# Mutational steps on a nanobody against a polyhydroxyalkanoic acid system protein

## Starting design

The starting design was a nanobody (VHH) modelled against a helix and neighbouring strands of a polyhydroxyalkanoic acid system protein from Thermotogae. Every structure was predicted and every binding outcome inferred from those predictions, with nothing measured.

Target sequence: MKELSVIIEHTLGIEEAIKRLNKKIEELKSEYEGKFALDSTWEDDSLRFRLKAAGMKTEGSVKFADSTVTLSGKLPLTLAAFRGRIESTLRAELLKVLCDCD

Starting nanobody: AVQLQASGGGFVQPGGSLRLSCAASGFRFRLYGMGWFRQAPGKEREFVSAIKGISGTPYYADSVKGRFTISRDNSKNTVYLQMNSLRAEDTATYYCAASNSQNVGPDDFKYWGQGTQVTVSS

Computed backbone of the complex, before any changes:
């Protein structure tokens, strides 16, 4: 398993960051229903997850704080060559969710 | 330690109303899903209603839709079940439950209270 980590700074505060990411997760579950399985559980301010898609399993956590969100995960070795691209994509999507934009 | 304290049960005539309360402690209440289950003597426990943590989205068993309303007050760490138009078949011990999963299906509840008795009889 190859480790990945993405840290996003934000100005939302922890409550709003949780609310926005939860809403995005619910939207993705609805949009891609039947194409992946996602189990997630809260441990304090961290959301632990297990994702199964296309025969592959990934696990990790999302830690929420007042000014940061940290996504940590493990990639199957079959995806290790794509770690950089995966991290860049995750960073871009998380920045969109956590942006204090009008 | 997770603690769930259900209350508000009692005797009521058919067509009457009761409001159940469940006070919670020992976890981040606003993040957890909350639910109500019931069990009549000699029957298996059945799902009644659930409410998601963050979104507050409610879910109901078909047998109670339109009659029961689940709600939560995050400032008091309490979930409620307003039961209207009660029927004899609603007679059961009602249990409050909690889930740290973002799913609130019947199998996702890990923490349970002691229950409160509801009896609907003429």
């Amino acid at each position: 398993m190859k480790e990945l980590s993405v840290i996003i700074e934000h100005t939302l505060g922890i409550e709003e960051a949780i609310k926005r990411l939860n809403k995005k997760i619910e939207e993705l579950k609805s949009e891609y229903e039947g194409k992946f399985a996602l189990d997630s559980t809260w441990e304090d301010d961290s959301l632990r997850f297990r994702l199964k898609a296309a025969g592959m399993k990934t696990e990790g956590s999302v830690k929420f704080a007042d000014s940061t969100v940290t996504l940590s995960g493990k990639l199957p070795l079959t995806l290790a060559a794509f770690r950089g691209r995966i991290e860049s994509t995750l960073r871009a999507e998380l920045l969109k969710v956590l942006c204090d934009c009008d | 330690a997770v603690q769930l304290q259900a209350s508000g049960g009692g005797f009521v005539q058919p067509g009457g109303s009761l409001r159940l309360s469940c006070a919670a402690s020992g976890f981040r209440f606003r993040l957890y899903g909350m639910g109500w289950f019931r069990q009549a003597p000699g029957k298996e426990r059945e799902f009644v209603s659930a409410i998601k943590g963050i979104s507050g989205t409610p879910y109901y068993a078909d047998s109670v839709k339109g009659r029961f309303t689940i709600s939560r007050d995050n400032s008091k760490n309490t979930v409620y079940l307003q039961m209207n138009s009660l029927r004899a078949e609603d007679t059961a011990t009602y249990y409050c439950a909690a889930s740290n999963s973002q799913n609130v299906g019947p199998d996702d509840f890990k923490y349970w209270g002691q229950g409160t008795q509801v009896t609907v009889s003429s």

Numbering is sequential along each chain rather than following an antibody scheme, and residues belong to the nanobody unless marked as the target's.

In CDR1, Arg28 and Arg30 formed salt bridges with target Asp45 and Glu15, respectively, while Leu31 rested against target Ile18 and Trp42. In CDR2, Lys52 paired with target Glu26, and Ile54 touched target Ile18, Asn22 and Trp42.

CDR3 ran along a target strand, with main-chain hydrogen bonds from Asn100 to target Trp42 and from Gln102 to target Ser40. Asn100 also touched target Thr41 and bonded to the target Trp42 backbone through its side chain. Gln102 lay against target Leu47 and hydrogen-bonded to target Asn22 and Ser40, and Asn103 bonded to target Lys29.

Each step mutated the incumbent, the best design so far, and was compared with it.

## Step 1: S99T+D108R

S99T+D108R, both in CDR3, was predicted to boost binding and was carried forward. Position 99 made no stable target contact before or after. Asp108 had none either, whereas Arg108 formed a salt bridge with target Asp39. That charge pairing plausibly helped, although the two mutations were not separated.

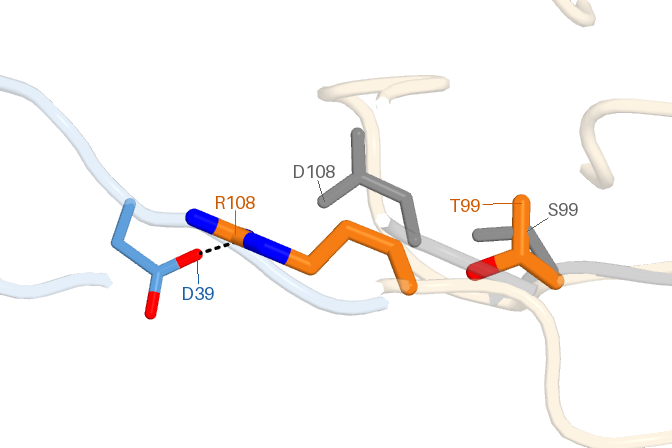
D108R and S99T are shown with target Asp39, with old side chains gray, new ones orange and target residues blue. Only one of the repeated predictions is pictured each time, with dashes for its possible hydrogen bonds; the discussion ignores those that don't recur across predictions.

## Step 2: K52R+N100F

K52R+N100F was predicted to diminish binding sharply. The variant could not be placed reliably on the target. It altered both the salt-bridge partner of target Glu26 and the small amide bonded to target Trp42, so neither mutation could be singled out.

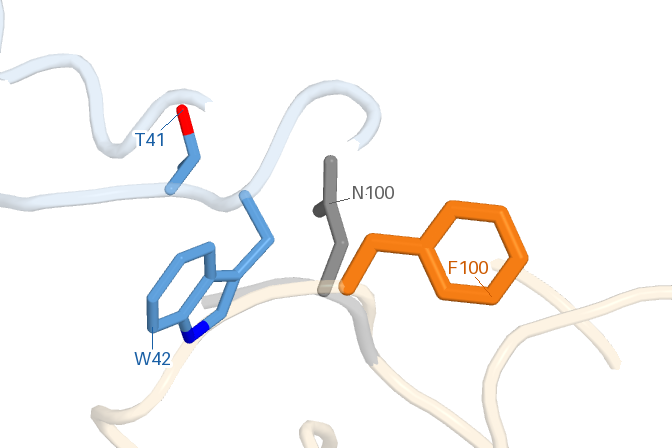
N100F is overlaid on the incumbent's pose beside target Thr41 and Trp42.

## Step 3: N100V

N100V greatly diminished predicted binding. Valine kept the contact with target Thr41 and the main-chain bond to target Trp42, but its branched, nonpolar side chain could not supply asparagine's additional hydrogen bond. Both the lost bond and the altered shape may have mattered.

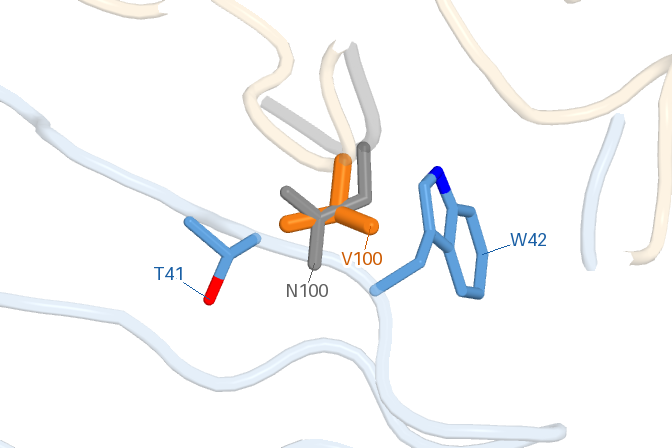
N100V is shown with target Thr41 and Trp42.

## Step 4: K52E+N100L

With K52E+N100L, predicted binding diminished steeply. No dependable binding mode emerged. Glu52 would face the like charge of target Glu26, albeit with target Lys29 nearby, and Leu100 lacked a hydrogen-bonding side chain. Either mutation could have contributed.

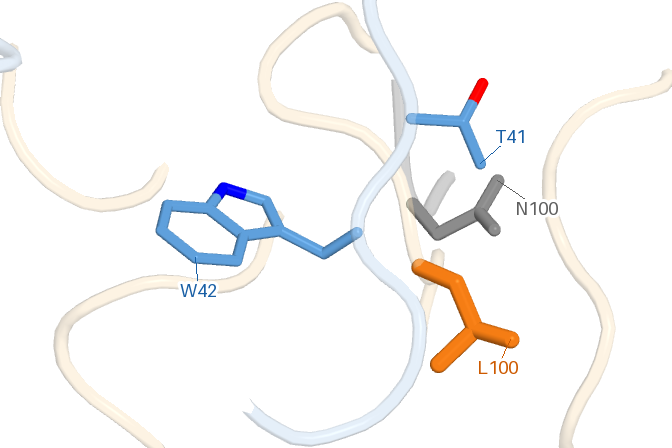
N100L appears beside target Thr41 and Trp42.

## Step 5: L31D+N100D

The pair L31D+N100D was predicted to diminish binding severely. The nanobody's position became uncertain. One carboxylate replaced the leucine against target Ile18 and Trp42, and another replaced a hydrogen-bond donor, so both sites probably became less complementary.

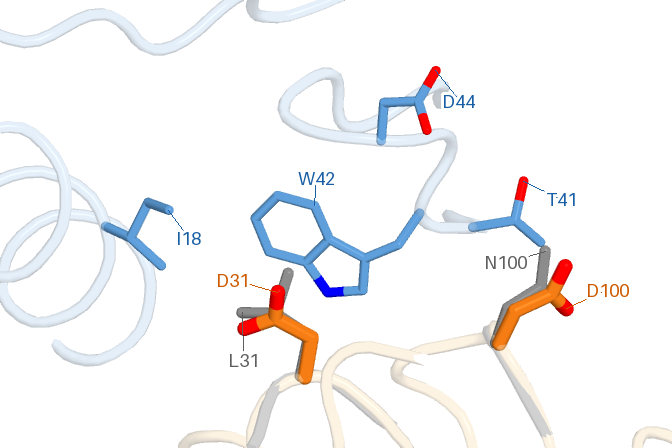
L31D and N100D are overlaid on the incumbent's pose with target Ile18, Thr41, Trp42 and Asp44.

## Step 6: S101G

S101G, in CDR3, strongly diminished predicted binding. Ser101 had hydrogen-bonded to the backbone of target Ser40, and the variant yielded no reliable complex. Glycine removed the hydroxyl and may also have loosened the loop between its two strand-pairing residues.

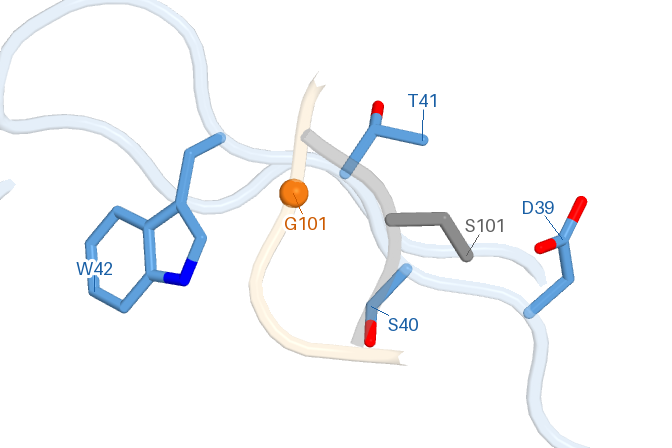
S101G is overlaid on the incumbent's pose with target Asp39, Ser40, Thr41 and Trp42.

## Step 7: V104I+R108D

V104I+R108D was predicted to diminish binding. Neither residue at CDR3 position 104 engaged the target consistently. Restoring Asp108 removed the salt bridge to target Asp39, which instead gained a hydrogen bond from Asn103. This supported a role for Arg108 without isolating it.

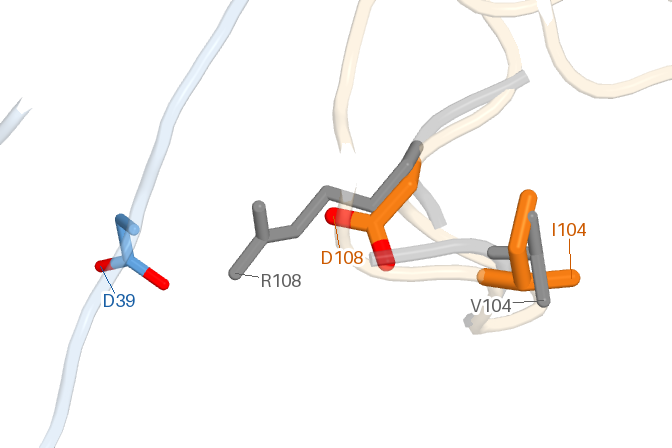
R108D and V104I are shown with target Asp39.

## Step 8: Q102M

Q102M was predicted to boost binding and joined S99T+D108R in the incumbent. Gln102 had hydrogen-bonded to target Asn22 and touched target Trp42 and Leu47. Methionine lay against target Ile25 and Leu47, preserving the main-chain bond to target Ser40. A flexible, nonpolar side chain apparently suited this space between helix and strand better than an amide.

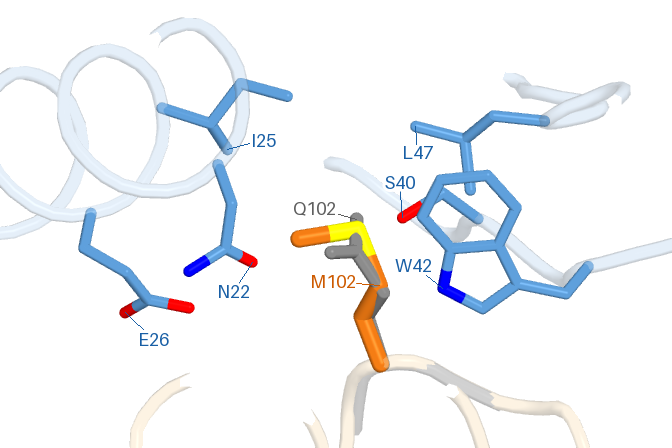
Q102M is shown among target Asn22, Ile25, Glu26, Ser40, Trp42 and Leu47.

## Step 9: L31V

L31V diminished predicted binding. The shorter valine still met target Trp42 but no longer reached target Ile18, while Ile54 traded its contact with target Trp42 for target Lys19. Poorer coverage of the hydrophobic patch was a likely cause.

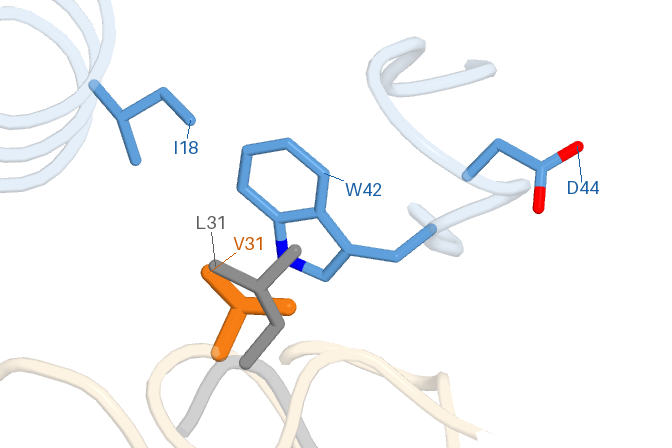
L31V appears with target Ile18, Trp42 and Asp44.

## Step 10: M102Y+R108K

M102Y+R108K was predicted to diminish binding greatly. Lys108 retained the bridge to target Asp39. Tyr102 kept the main-chain bond, touched target Ile25 and Ser40, and hydrogen-bonded to target Asn22 and Glu26, but lost target Leu47. Elsewhere, Asn103 bonded to the backbone of target Leu38, and Lys52 approached the like charge of target Lys29. The bulky ring may have shifted the interface, but the contacts did not explain so large a loss.

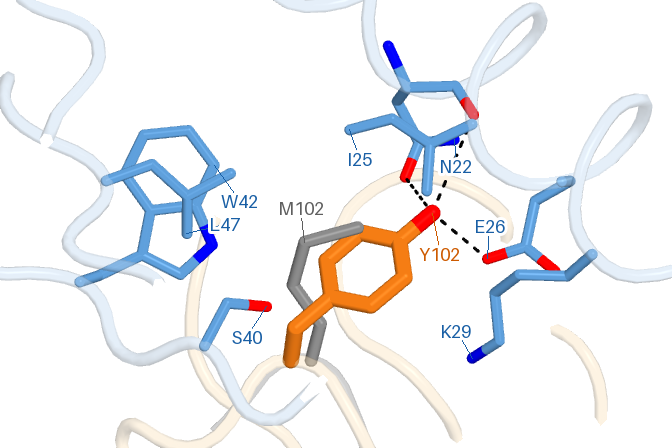
M102Y is shown among target Asn22, Ile25, Glu26, Lys29, Ser40, Trp42 and Leu47.

## Step 11: N100R+S101G

Predicted binding diminished sharply with N100R+S101G. No trustworthy placement was found. Ser101 only grazed target Asp39, Ser40 and Thr41 in this incumbent, but glycine alone had already been costly, so the share due to Arg100 was unclear.

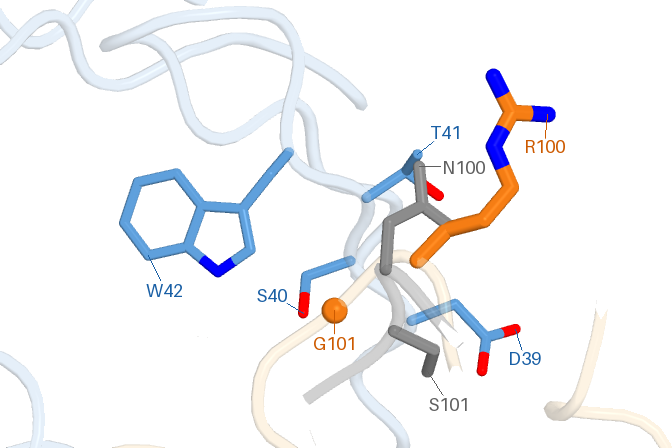
N100R and S101G appear with target Asp39, Ser40, Thr41 and Trp42.

## Step 12: N100H

N100H was predicted to diminish binding severely. Histidine nevertheless retained the contact with target Thr41 and both hydrogen bonds to target Trp42. The contacts left the loss unexplained, and preserving those bonds was evidently insufficient.

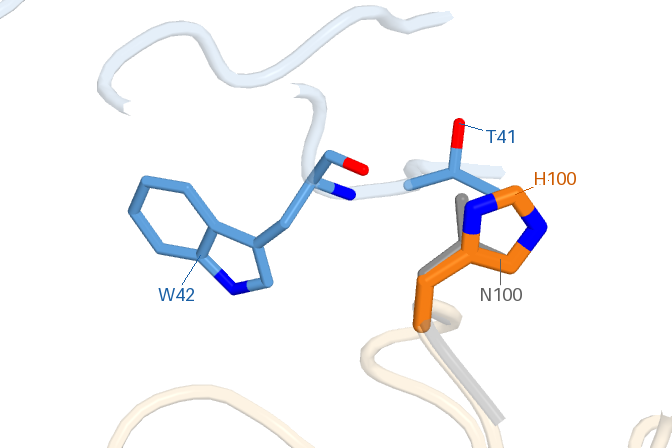
N100H is shown with target Thr41 and Trp42.

## Step 13: N100D

On its own, N100D diminished predicted binding. Aspartate kept the target Thr41 contact and main-chain pairing but lost the side-chain bond to target Trp42. Because it closely matches asparagine in shape, the missing donor or the added charge was probably responsible.

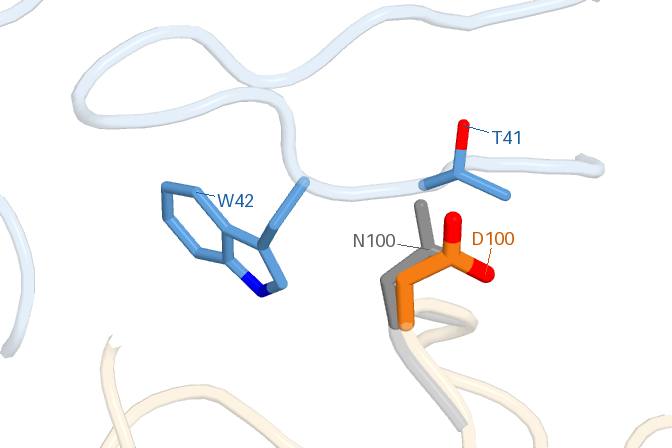
N100D appears beside target Thr41 and Trp42.

## Step 14: L31D

L31D alone was predicted to diminish binding drastically. The variant had no well-defined position on the target. Placing a carboxylate against target Ile18 and Trp42 would sacrifice leucine's nonpolar contacts and strip water from a charge, which could also have accounted for step 5.

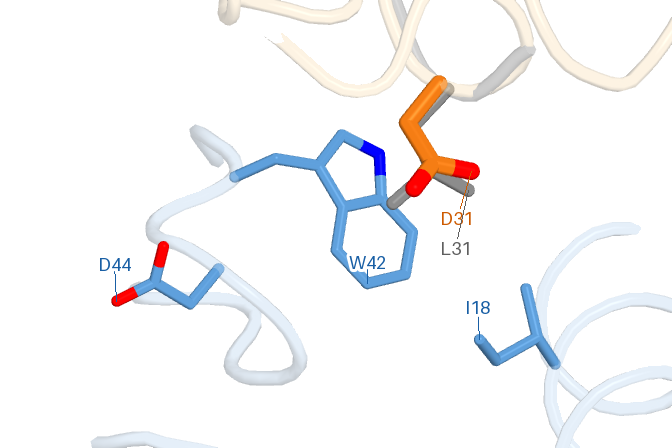
L31D is overlaid on the incumbent's pose with target Ile18, Trp42 and Asp44.

## Step 15: M102Y+R108E

M102Y+R108E greatly diminished predicted binding. The complex could not be modelled with confidence. Glu108 would be expected to repel target Asp39, and tyrosine may have fitted poorly by target Ile25 and Leu47, but their effects were not separable.

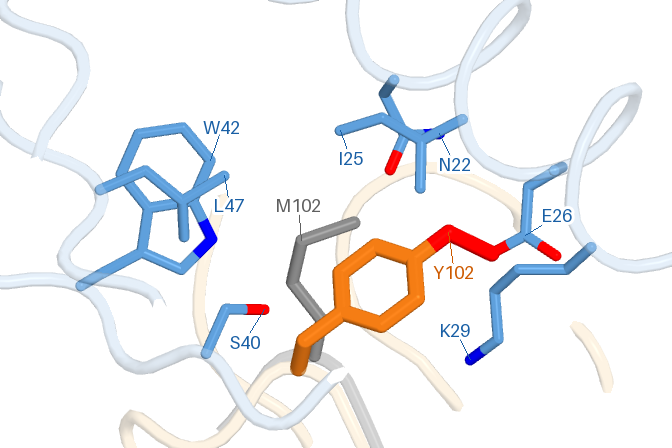
M102Y appears with target Asn22, Ile25, Glu26, Lys29, Ser40, Trp42 and Leu47.

## Step 16: L31F

With L31F, binding was predicted to diminish steeply. Phenylalanine still touched target Ile18 and Trp42, and Arg28 gained a contact with target Asp44. These contacts offered no explanation, though the rigid ring may have been too large for the site.

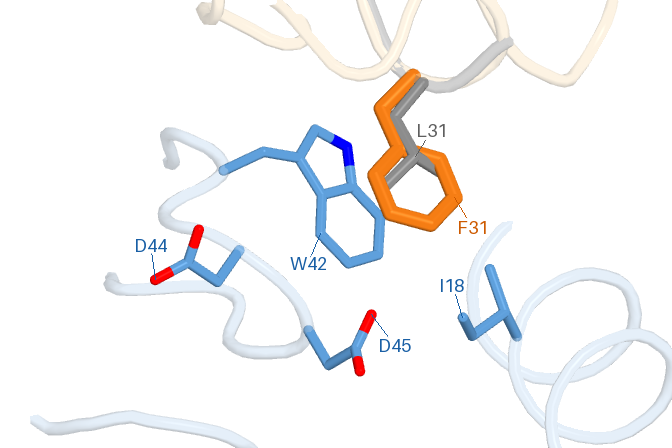
L31F is shown with target Ile18, Trp42, Asp44 and Asp45.

## Step 17: N100R

The single mutation N100R was predicted to diminish binding. Arginine kept both hydrogen bonds to target Trp42 and added a salt bridge to target Glu43, but lost contact with target Thr41. The new charge pair apparently did not make up for asparagine's compact fit.

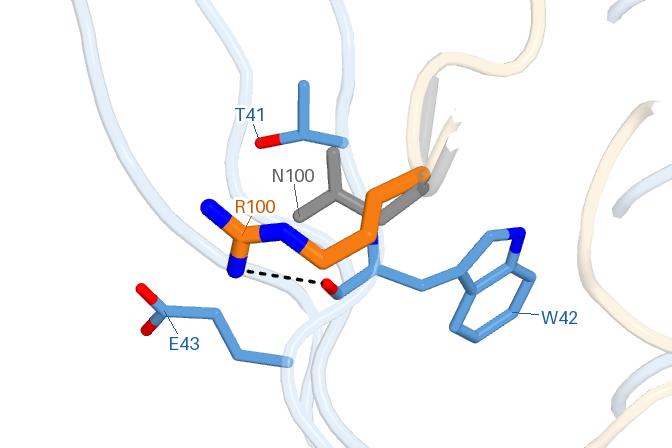
N100R is shown with target Thr41, Trp42 and Glu43.

## Step 18: N100E

N100E diminished predicted binding. Like aspartate, glutamate preserved the target Thr41 contact and main-chain pairing without the side-chain bond to target Trp42. This again suggested that an acid was a poor substitute for the neutral amide.

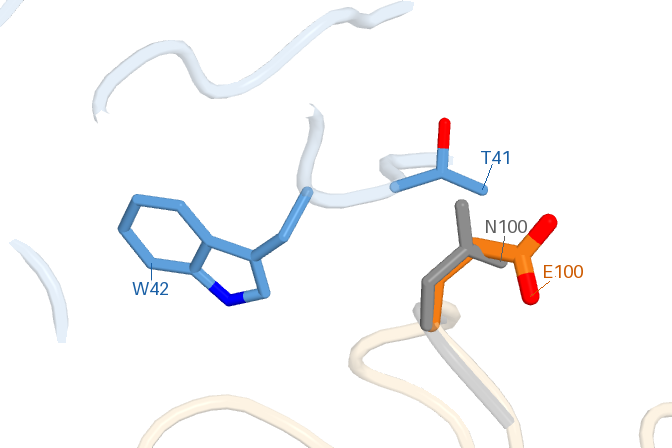
N100E appears beside target Thr41 and Trp42.

## Step 19: R30F

R30F, in CDR1, was predicted to boost binding and was retained. The salt bridge to target Glu15 disappeared, and Phe30 settled against target Lys19, which Ile54 now also touched. Covering the lysine's aliphatic stem may have been worth more than a charge pair competing with water.

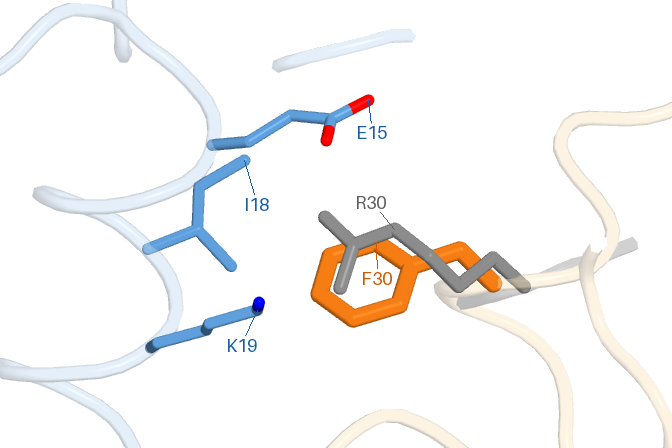
R30F is shown with target Glu15, Ile18 and Lys19.

## Final design: R30F+S99T+Q102M+D108R

The best design carried R30F+S99T+Q102M+D108R. Together these mutations were predicted to boost binding greatly over the start, and the interface was modelled with confidence.

Final nanobody: AVQLQASGGGFVQPGGSLRLSCAASGFRFFLYGMGWFRQAPGKEREFVSAIKGISGTPYYADSVKGRFTISRDNSKNTVYLQMNSLRAEDTATYYCAATNSMNVGPDRFKYWGQGTQVTVSS

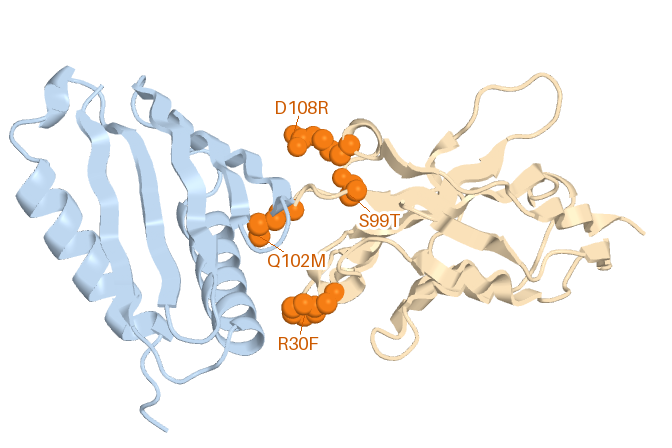
The final complex is shown with the target pale blue, the nanobody pale orange and side chains that differ from the start as orange spheres.

## What the predictions favored

The predictions favored a CDR3 whose backbone paired with target Ser40 and Trp42. Position 100 called for asparagine's small, neutral amide, which outperformed every replacement, even those retaining its hydrogen bonds. Serine was preferred to glycine at 101, and flexible, nonpolar methionine suited 102, against target Ile25 and Leu47. Arginine at 108 appeared to complement target Asp39, although that position was never mutated alone.

In CDR1, the models favored phenylalanine at 30 against target Lys19 and a leucine-sized aliphatic side chain at 31 across target Ile18 and Trp42. Ile54 shared that patch, while Arg28 and Lys52 paired with target Asp45 and Glu26, though none of these three was tested individually.

The changes to avoid, on these predictions, were shorter, aromatic or acidic residues at 31, replacement of Asn100, and glycine at 101. Tyrosine at 102, acids at 108 and substitutions of Lys52 were also suspect, but were tried only alongside other mutations.